Student: A methionine sits on a helix of our target, Rab1a from Hexamita inflata, where the starting minibinder surrounds it with aromatic rings.

The target sequence: MNQKFNKTFKIIIEGARNPGKTQLFCELLNKNYNEAEIGPELGIEIVQYQNINYKLQIWDTHRQYNHMKLATMHYKGTHVVLIVFDVGNIETFNLCSMYIEQIRSNCHQNTQIMLVGQQFNYIRQVRIDEPILLAEMNNITYTEINYLEDTQQAIILLKQRITALAITNEYQ

The starting binder: SDERIRRRFDRWADAAERHGIDAEGFARLYVRHFGRREDAPRQIRLLIEVLRRRVRDPALFERARRVLLA

This is the structural model for those sequences.
């Protein structure tokens, strides 16, 4: 029976070097980005979805410093993985399929994946149709965040989408 | 099996068409994301076979083929 208390979903942020993982982490937690340079690798955010409050336990993998199998340590029990790239940096996009494969090989089959493109400036190296196609090829969803505009509503919607994906995960 | 791979490439080609990506653009995306995989030569051969029968414009097919074989 579903209680009225928060359900907790584990969310991890993955992606190549410098795709804006810590920026997205801070946005999801309503934190100042500059303070996140030293802050904790885990944050809790409450999201109301369909009149139920859910707890998102969000992990920023950018802060993993151990080179052994450290990147896969957080995969256990994960409901949603956000694979992040910078639309202004094609190299970050080109690595997304490697991360998709890594998650599918190391996470439970019910773990949901969302591909997240981030636009930080007017330079765009990744056409919007390309990540949409890549997502469809992998049976995952795509969301793009444009930081050149007011992001408040976009981040609220993103949290709703993450929560909806987590709910479809039967792993819990 | 080769036939399962061909069917997957047919589905991906259908998706590319729905999103306005022609065969050359699809080939570039494929190489960028999958071209360094160990089984890429076999996969690329099968993708060329799929594109040969799907792409009506011979010049477009040849451009896509050159991208895949580069």
């Amino acid at each position: 029976m579903n209680q009225k208390f928060n359900k907790t979903f584990k969310i991890i942020i993955e992606g190549a070097r410098n795709p804006g993982k810590t920026q997205l982490f801070c946005e999801l937690l309503n934190k100042n980005y500059n303070e996140a340079e030293i802050g904790p690798e885990l944050g809790i955010e409450i999201v109301q979805y369909q009149n139920i409050n859910y707890k998102l336990q969000i992990w920023d993998t950018h802060r993993q410093y151990n080179h052994m199998k450290l990147a896969t340590m957080h995969y256990k029990g994960t409901h949603v993985v956000l694979i992040v790239f910078d639309v202004g940096n094609i190299e970050t996009f080109n690595l997304c399929s490697m991360y998709i494969e890594q998650i599918r090989s190391n996470c439970h089959q019910n773990t949901q994946i969302m591909l997240v493109g981030q636009q930080f400036n007017y330079i765009r190296q990744v056409r919007i149709d390309e990540p949409i196609l890549l997502a469809e090829m992998n049976n995952i969803t795509y969301t793009e965040i444009n930081y050149l505009e007011d992001t408040q509503q976009a981040i609220i919607l993103l949290k709703q989408r993450i929560t909806a994906l987590a709910i479809t995960n039967e792993y819990q | 099996s080769d036939e399962r791979i061909r069917r997957r490439f047919d589905r991906w080609a259908d998706a590319a068409e729905r999103h306005g990506i022609d065969a050359e653009g699809f080939a570039r995306l494929y190489v960028r994301h999958f071209g360094r995989r160990e089984d890429a030569p076999r996969q690329i051969r099968l993708l060329i076979e799929v594109l040969r029968r799907r792409v009506r414009d011979p010049a477009l097919f040849e451009r896509a083929r050159r991208v895949l074989l580069a």

What else makes up the site?

Tutor: That methionine, M137, forms a hydrophobic patch with F93, L133 and L134, bordered by polar N94, S97 and N138 and acidic E101, E130 and E136. The binder has 70 residues, so any higher number here belongs to the target. All the structures and binding effects we discuss come from computation, not experiment. Each mutant is compared with the baseline, the best design so far.

Student: The binder's F34, on helix 2, rests against M137. Does the F34Y mutant still hold onto the target as well as before?

Tutor: Yes, and it is predicted to hold far better. Y34 keeps M137, adds contact with S97 and L134, and hydrogen-bonds to N138. The hydroxyl probably anchors the ring at the patch's polar edge. F34Y enters the baseline.

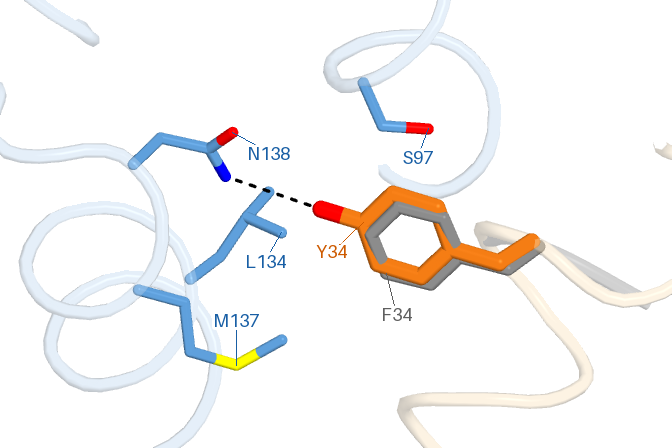
F34Y beside target S97, L134, M137 and N138, with the old side chain gray, the new one orange and target residues blue. Each close-up shows one of several predicted models, with close polar atoms joined by dashes; the text goes by what most predictions agree on, which may be fewer bonds.

Student: A15 touches E136, L29 touches E130 and M137, and R37 forms a salt bridge with E101. Does A15F+L29V+R37H bind less or more avidly than the baseline?

Tutor: Much less avidly, by prediction. F15 adds I132 and L133, and V29 adds L133 and L134, but H37 offers E101 only a hydrogen bond. The R18 salt bridge to E136 and the W12 hydrogen bond to M137 also go. Those polar losses may outweigh the extra packing, though no single mutation can be blamed.

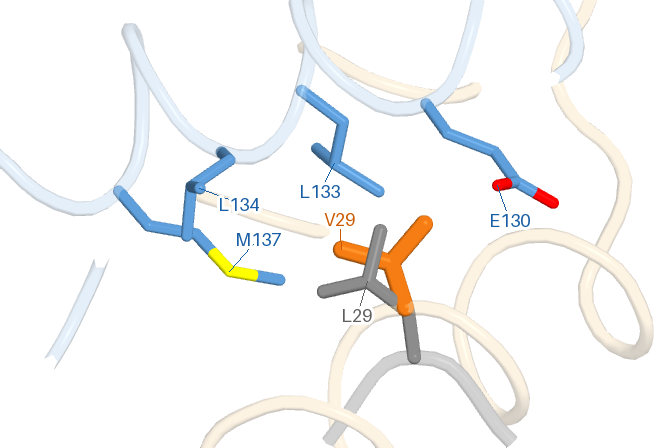
L29V with target E130, L133, L134 and M137.

Student: E38, in a binder loop, makes no lasting contact with the target. True or false: E38P strengthens binding.

Tutor: False; predicted binding is essentially unchanged. Proline doesn't engage the target either, and the loop seems to tolerate its rigidity. The baseline keeps E38.

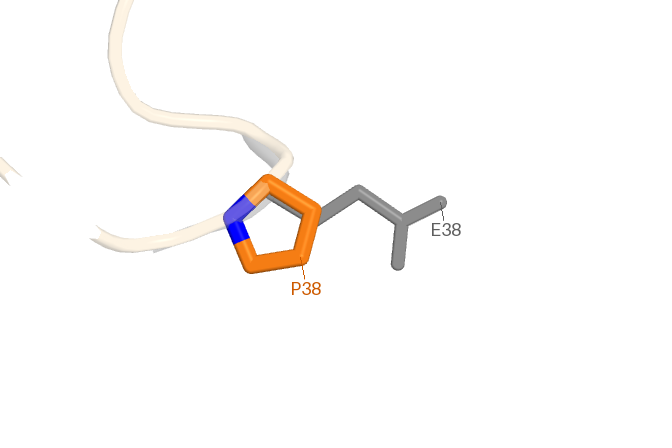
E38P, with no target residue near enough to draw.

Student: R18 pairs with E136, and R32 touches N94. H33 nestles among F93, N94, S97 and L134, hydrogen-bonding to S97 and the N94 backbone. Is R18T+R32K+H33T worth it?

Tutor: Probably not; binding is predicted to fall sharply. K32 gains I90 and a salt bridge to E130, but T18 loses E136, as does the H19 hydrogen bond. T33 keeps only F93 and a hydrogen bond from its own backbone to S97. Threonine may be too short at both positions.

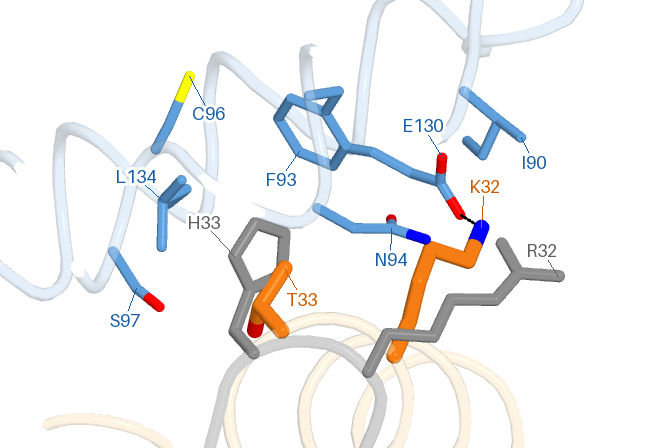
H33T and R32K with target I90, F93, N94, S97 and E130.

Student: A16 touches L133, H19 lies against I132 and L133 while hydrogen-bonding to E136, and R37 pairs with E101. What is your best estimate: does A16M+H19Q+R37Y strengthen, weaken or preserve binding?

Tutor: Weakens it greatly, by this estimate. The mutant has no reliably predicted placement on the target, so there are no new contacts to explain why.

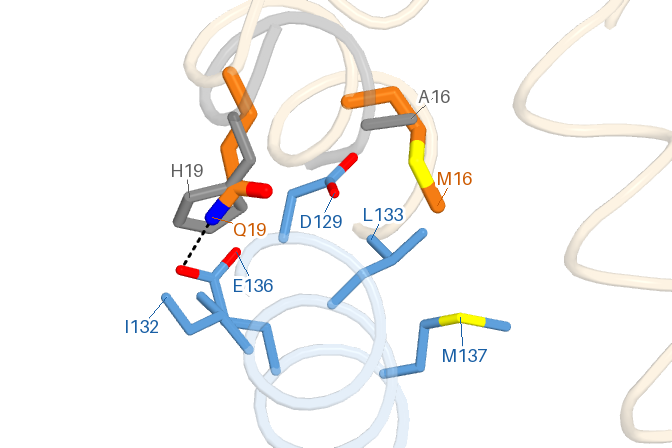
H19Q and A16M with target D129, I132, L133, E136 and M137.

Student: A15 meets E136, R32 meets N94, and H33 hydrogen-bonds to N94 and S97. Quick check on A15K+R32S+H33Y: gain, loss, or wash?

Tutor: A large predicted loss. How this mutant would sit on the target is also uncertain, so the cause stays open.

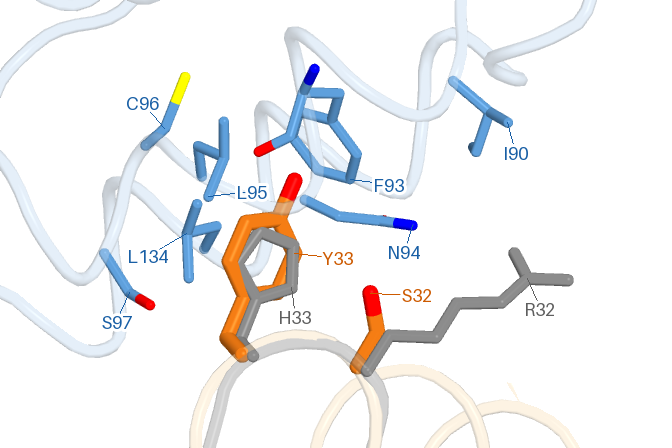
H33Y and R32S, laid onto the baseline's pose, near target F93, N94, S97 and L134.

Student: L29, on helix 2, contacts E130 and M137. Does the L29F mutant hold on as well as the baseline?

Tutor: No, it is expected to hold less well. F29 adds F93, L133 and L134, but the H33 side chain loses its hydrogen bonds to N94 and S97, and I21 leaves D129. The larger ring may nudge its neighbors out of position.

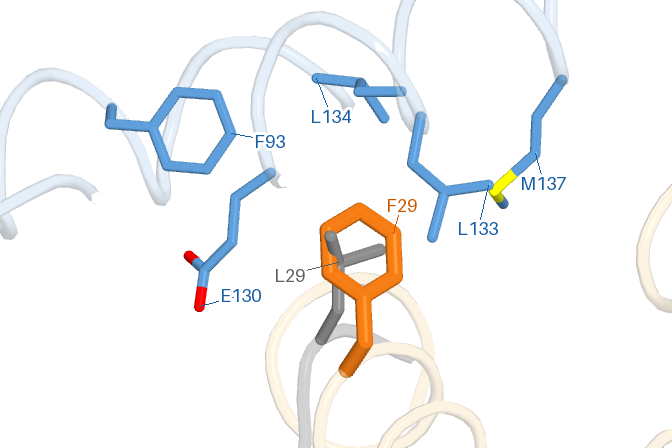
L29F among target F93, E130, L133, L134 and M137.

Student: Y34 lies against S97, L134 and M137 and hydrogen-bonds to N138. Would Y34R bind less or more avidly?

Tutor: Far less avidly, as modelled. R34 finds no stable contact, and R37 loses its salt bridge to E101. A flexible, charged chain is probably a poor substitute for a ring on this partly hydrophobic surface.

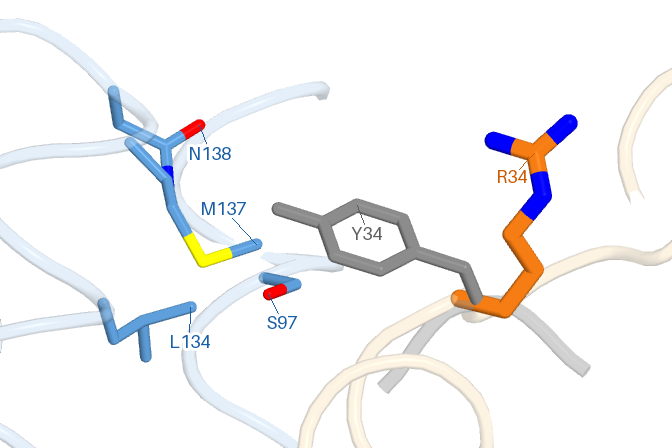
Y34R with target S97, L134, M137 and N138.

Student: W12, on helix 1, covers M137 and hydrogen-bonds to its backbone. True or false: W12V strengthens binding.

Tutor: False; computed binding gets much weaker. V12 touches L133, E136 and M137, but has nothing like the indole NH to donate a hydrogen bond. R18 and H19 also lose their polar links to E136, suggesting that tryptophan helps position the whole helix.

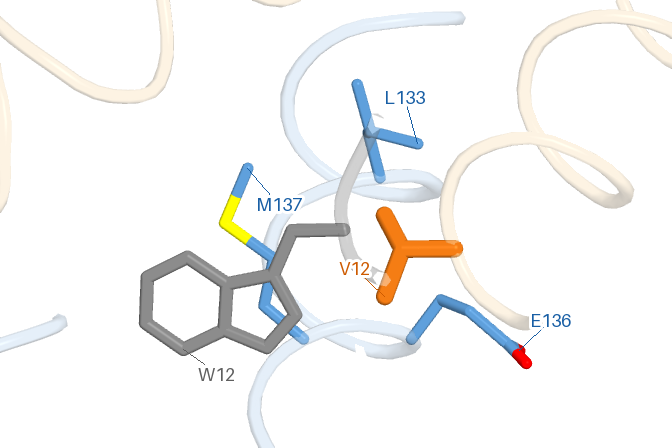
W12V with target L133, E136 and M137.

Student: I'm thinking about L29A, at the leucine that meets E130 and M137. Worth it?

Tutor: Probably not; a steep fall in binding is predicted. A29 only grazes L133, while H33 loses N94 and Y34 loses S97. With phenylalanine also unfavorable, leucine seems to be about the size that seats helix 2 best.

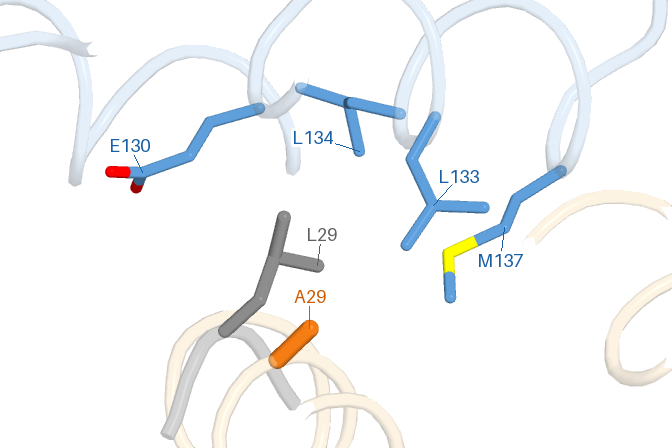
L29A with target E130, L133, L134 and M137.

Student: H33 contacts F93, N94, S97 and L134, whereas R36 in the loop and Q43 on helix 3 have no lasting target partners. Would you estimate that H33Q+R36G+Q43F strengthens, weakens or preserves binding?

Tutor: Strengthens, by this estimate. Q33 hydrogen-bonds to the backbones of F93 and S97, retains the other S97 bonds, and rests against N94, S97 and L134. L29 shifts from E130 and M137 to F93 and L133, while G36 and F43 stay off the target. Glutamine's flexible amide, both donor and acceptor, plausibly suits this spot, but the other mutations could help indirectly. All three join F34Y in the baseline.

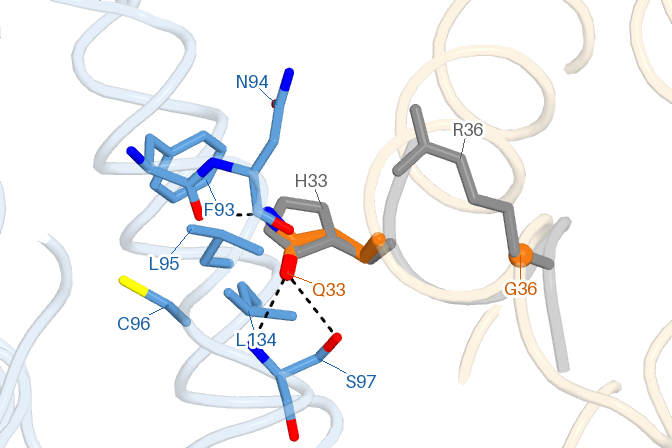
H33Q and R36G with target F93, N94, S97 and L134.

Student: Now A16 touches L133, F26 touches M137, and L29 touches F93 and L133. A16G+F26T+L29F: gain, loss, or wash?

Tutor: Loss, and a large one, by prediction. No trustworthy bound arrangement emerges, so contacts can't explain it. Glycine and threonine generally favor helices less than the residues they replace, which might contribute.

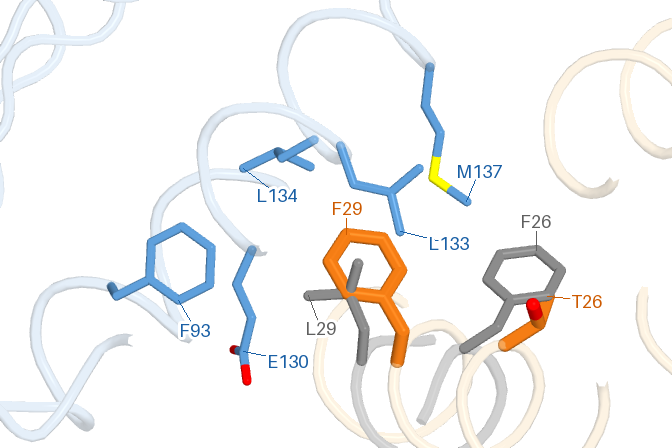
L29F and F26T with target F93, E130, L133, L134 and M137.

Student: Q33 hydrogen-bonds to F93 and S97 and touches N94 and L134. Does the Q33T mutant still hold on as well?

Tutor: No, its predicted hold is far weaker. T33 retains only the bond from its own backbone to S97. R32 gains contact with I90 and a hydrogen bond to N94, apparently too little to compensate. Threonine is polar, but probably lacks the reach.

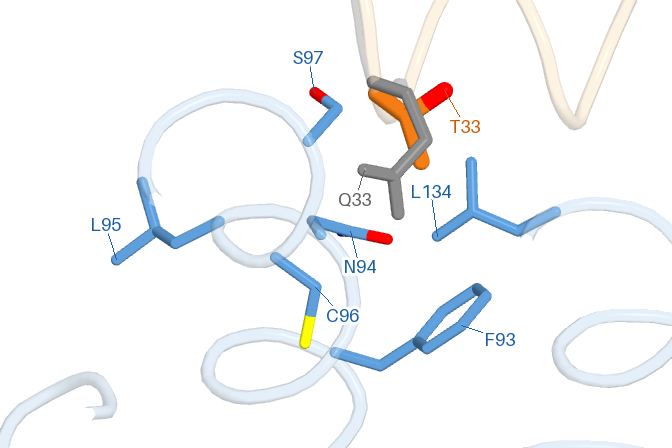
Q33T with target F93, N94, S97 and L134.

Student: W12 grips M137, Y34 touches S97 and L134 and hydrogen-bonds to N138, and L60 on helix 4 has no regular target contact. Does W12Y+Y34F+L60E bind less or more avidly?

Tutor: Much less avidly, the prediction says. Y12 preserves both the packing and the hydrogen bond at M137, and E60 stays off the target. F34 touches S97 and M137 but loses L134 and N138. Undoing the favorable F34Y is a likely cause, although Y12, or an effect of E60 on the fold, could contribute.

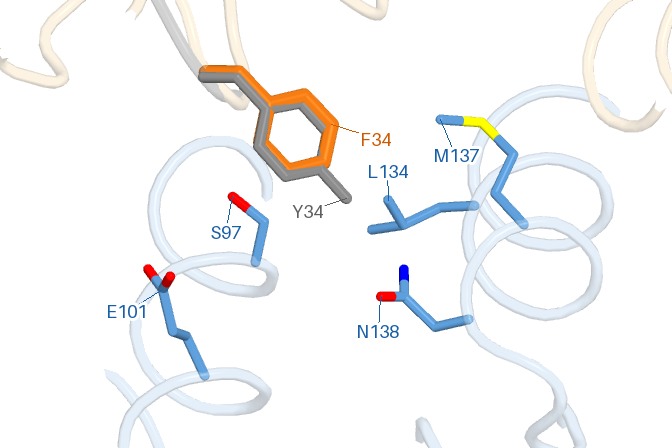
Y34F with target S97, E101, L134, M137 and N138.

Student: Y34H replaces that same tyrosine, with its S97, L134 and N138 contacts. Does it strengthen, weaken or preserve binding, by your estimate?

Tutor: Weakens it substantially, by this estimate. H34 touches only S97, and the Q33 backbone loses its bond to S97. The smaller polar ring apparently can't both cover L134 and reach N138.

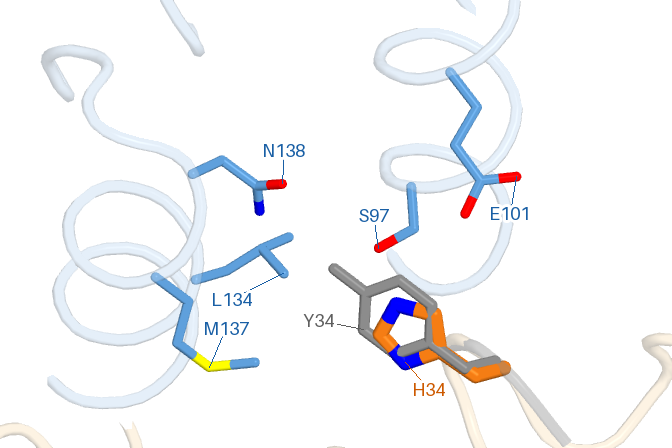
Y34H with target S97, E101, L134, M137 and N138.

Student: Q33 has its hydrogen bonds to F93 and S97 and its packing against N94 and L134. Quick check on Q33I: gain, loss, or wash?

Tutor: A large computed loss. I33 touches F93 and N94 and keeps its backbone bond to S97, but its side chain can't hydrogen-bond, and Y34 slips off L134. Hydrophobic contact seems unable to replace the amide's bonds.

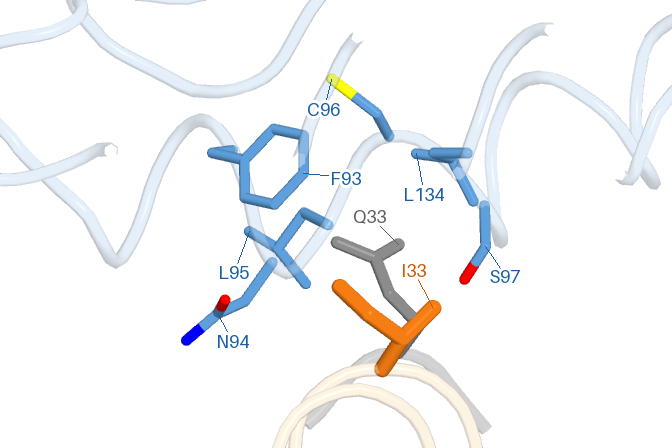
Q33I with target F93, N94, S97 and L134.

Student: Which design comes out best overall?

Tutor: The one carrying H33Q+F34Y+R36G+Q43F. It is predicted to bind far better than the start, with a confidently modelled interface.

Its sequence: SDERIRRRFDRWADAAERHGIDAEGFARLYVRQYGGREDAPRFIRLLIEVLRRRVRDPALFERARRVLLA

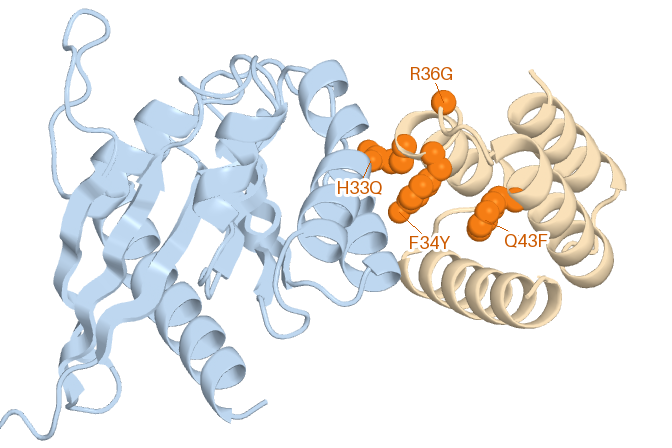
The final complex, with the target pale blue, the binder pale orange and the side chains that differ from the start as orange spheres.

Student: So what does this target want from a binder?

Tutor: The predictions favor covering its hydrophobic patch while hydrogen-bonding around the rim. The clearest preference is tyrosine at binder position 34, with a ring for L134 and a hydroxyl for N138. Position 33 favors a polar side chain long enough to bond around F93 and S97: histidine serves, and the best design has glutamine, though its advantage is never isolated. Position 29 favors medium-sized, hydrophobic leucine, and position 12 favors tryptophan over valine, probably because it both covers M137 and bonds to its backbone.

The best design also keeps A16, H19 and I21 against L133, F26 against M137, and R18, R32 and R37 paired with E136, E130 and E101 respectively, although their individual contributions are unresolved.

The predictions argue against arginine, histidine or phenylalanine at 34, threonine or isoleucine at 33, and alanine or phenylalanine at 29. They also discourage buying extra packing at the cost of the rim's hydrogen bonds and salt bridges.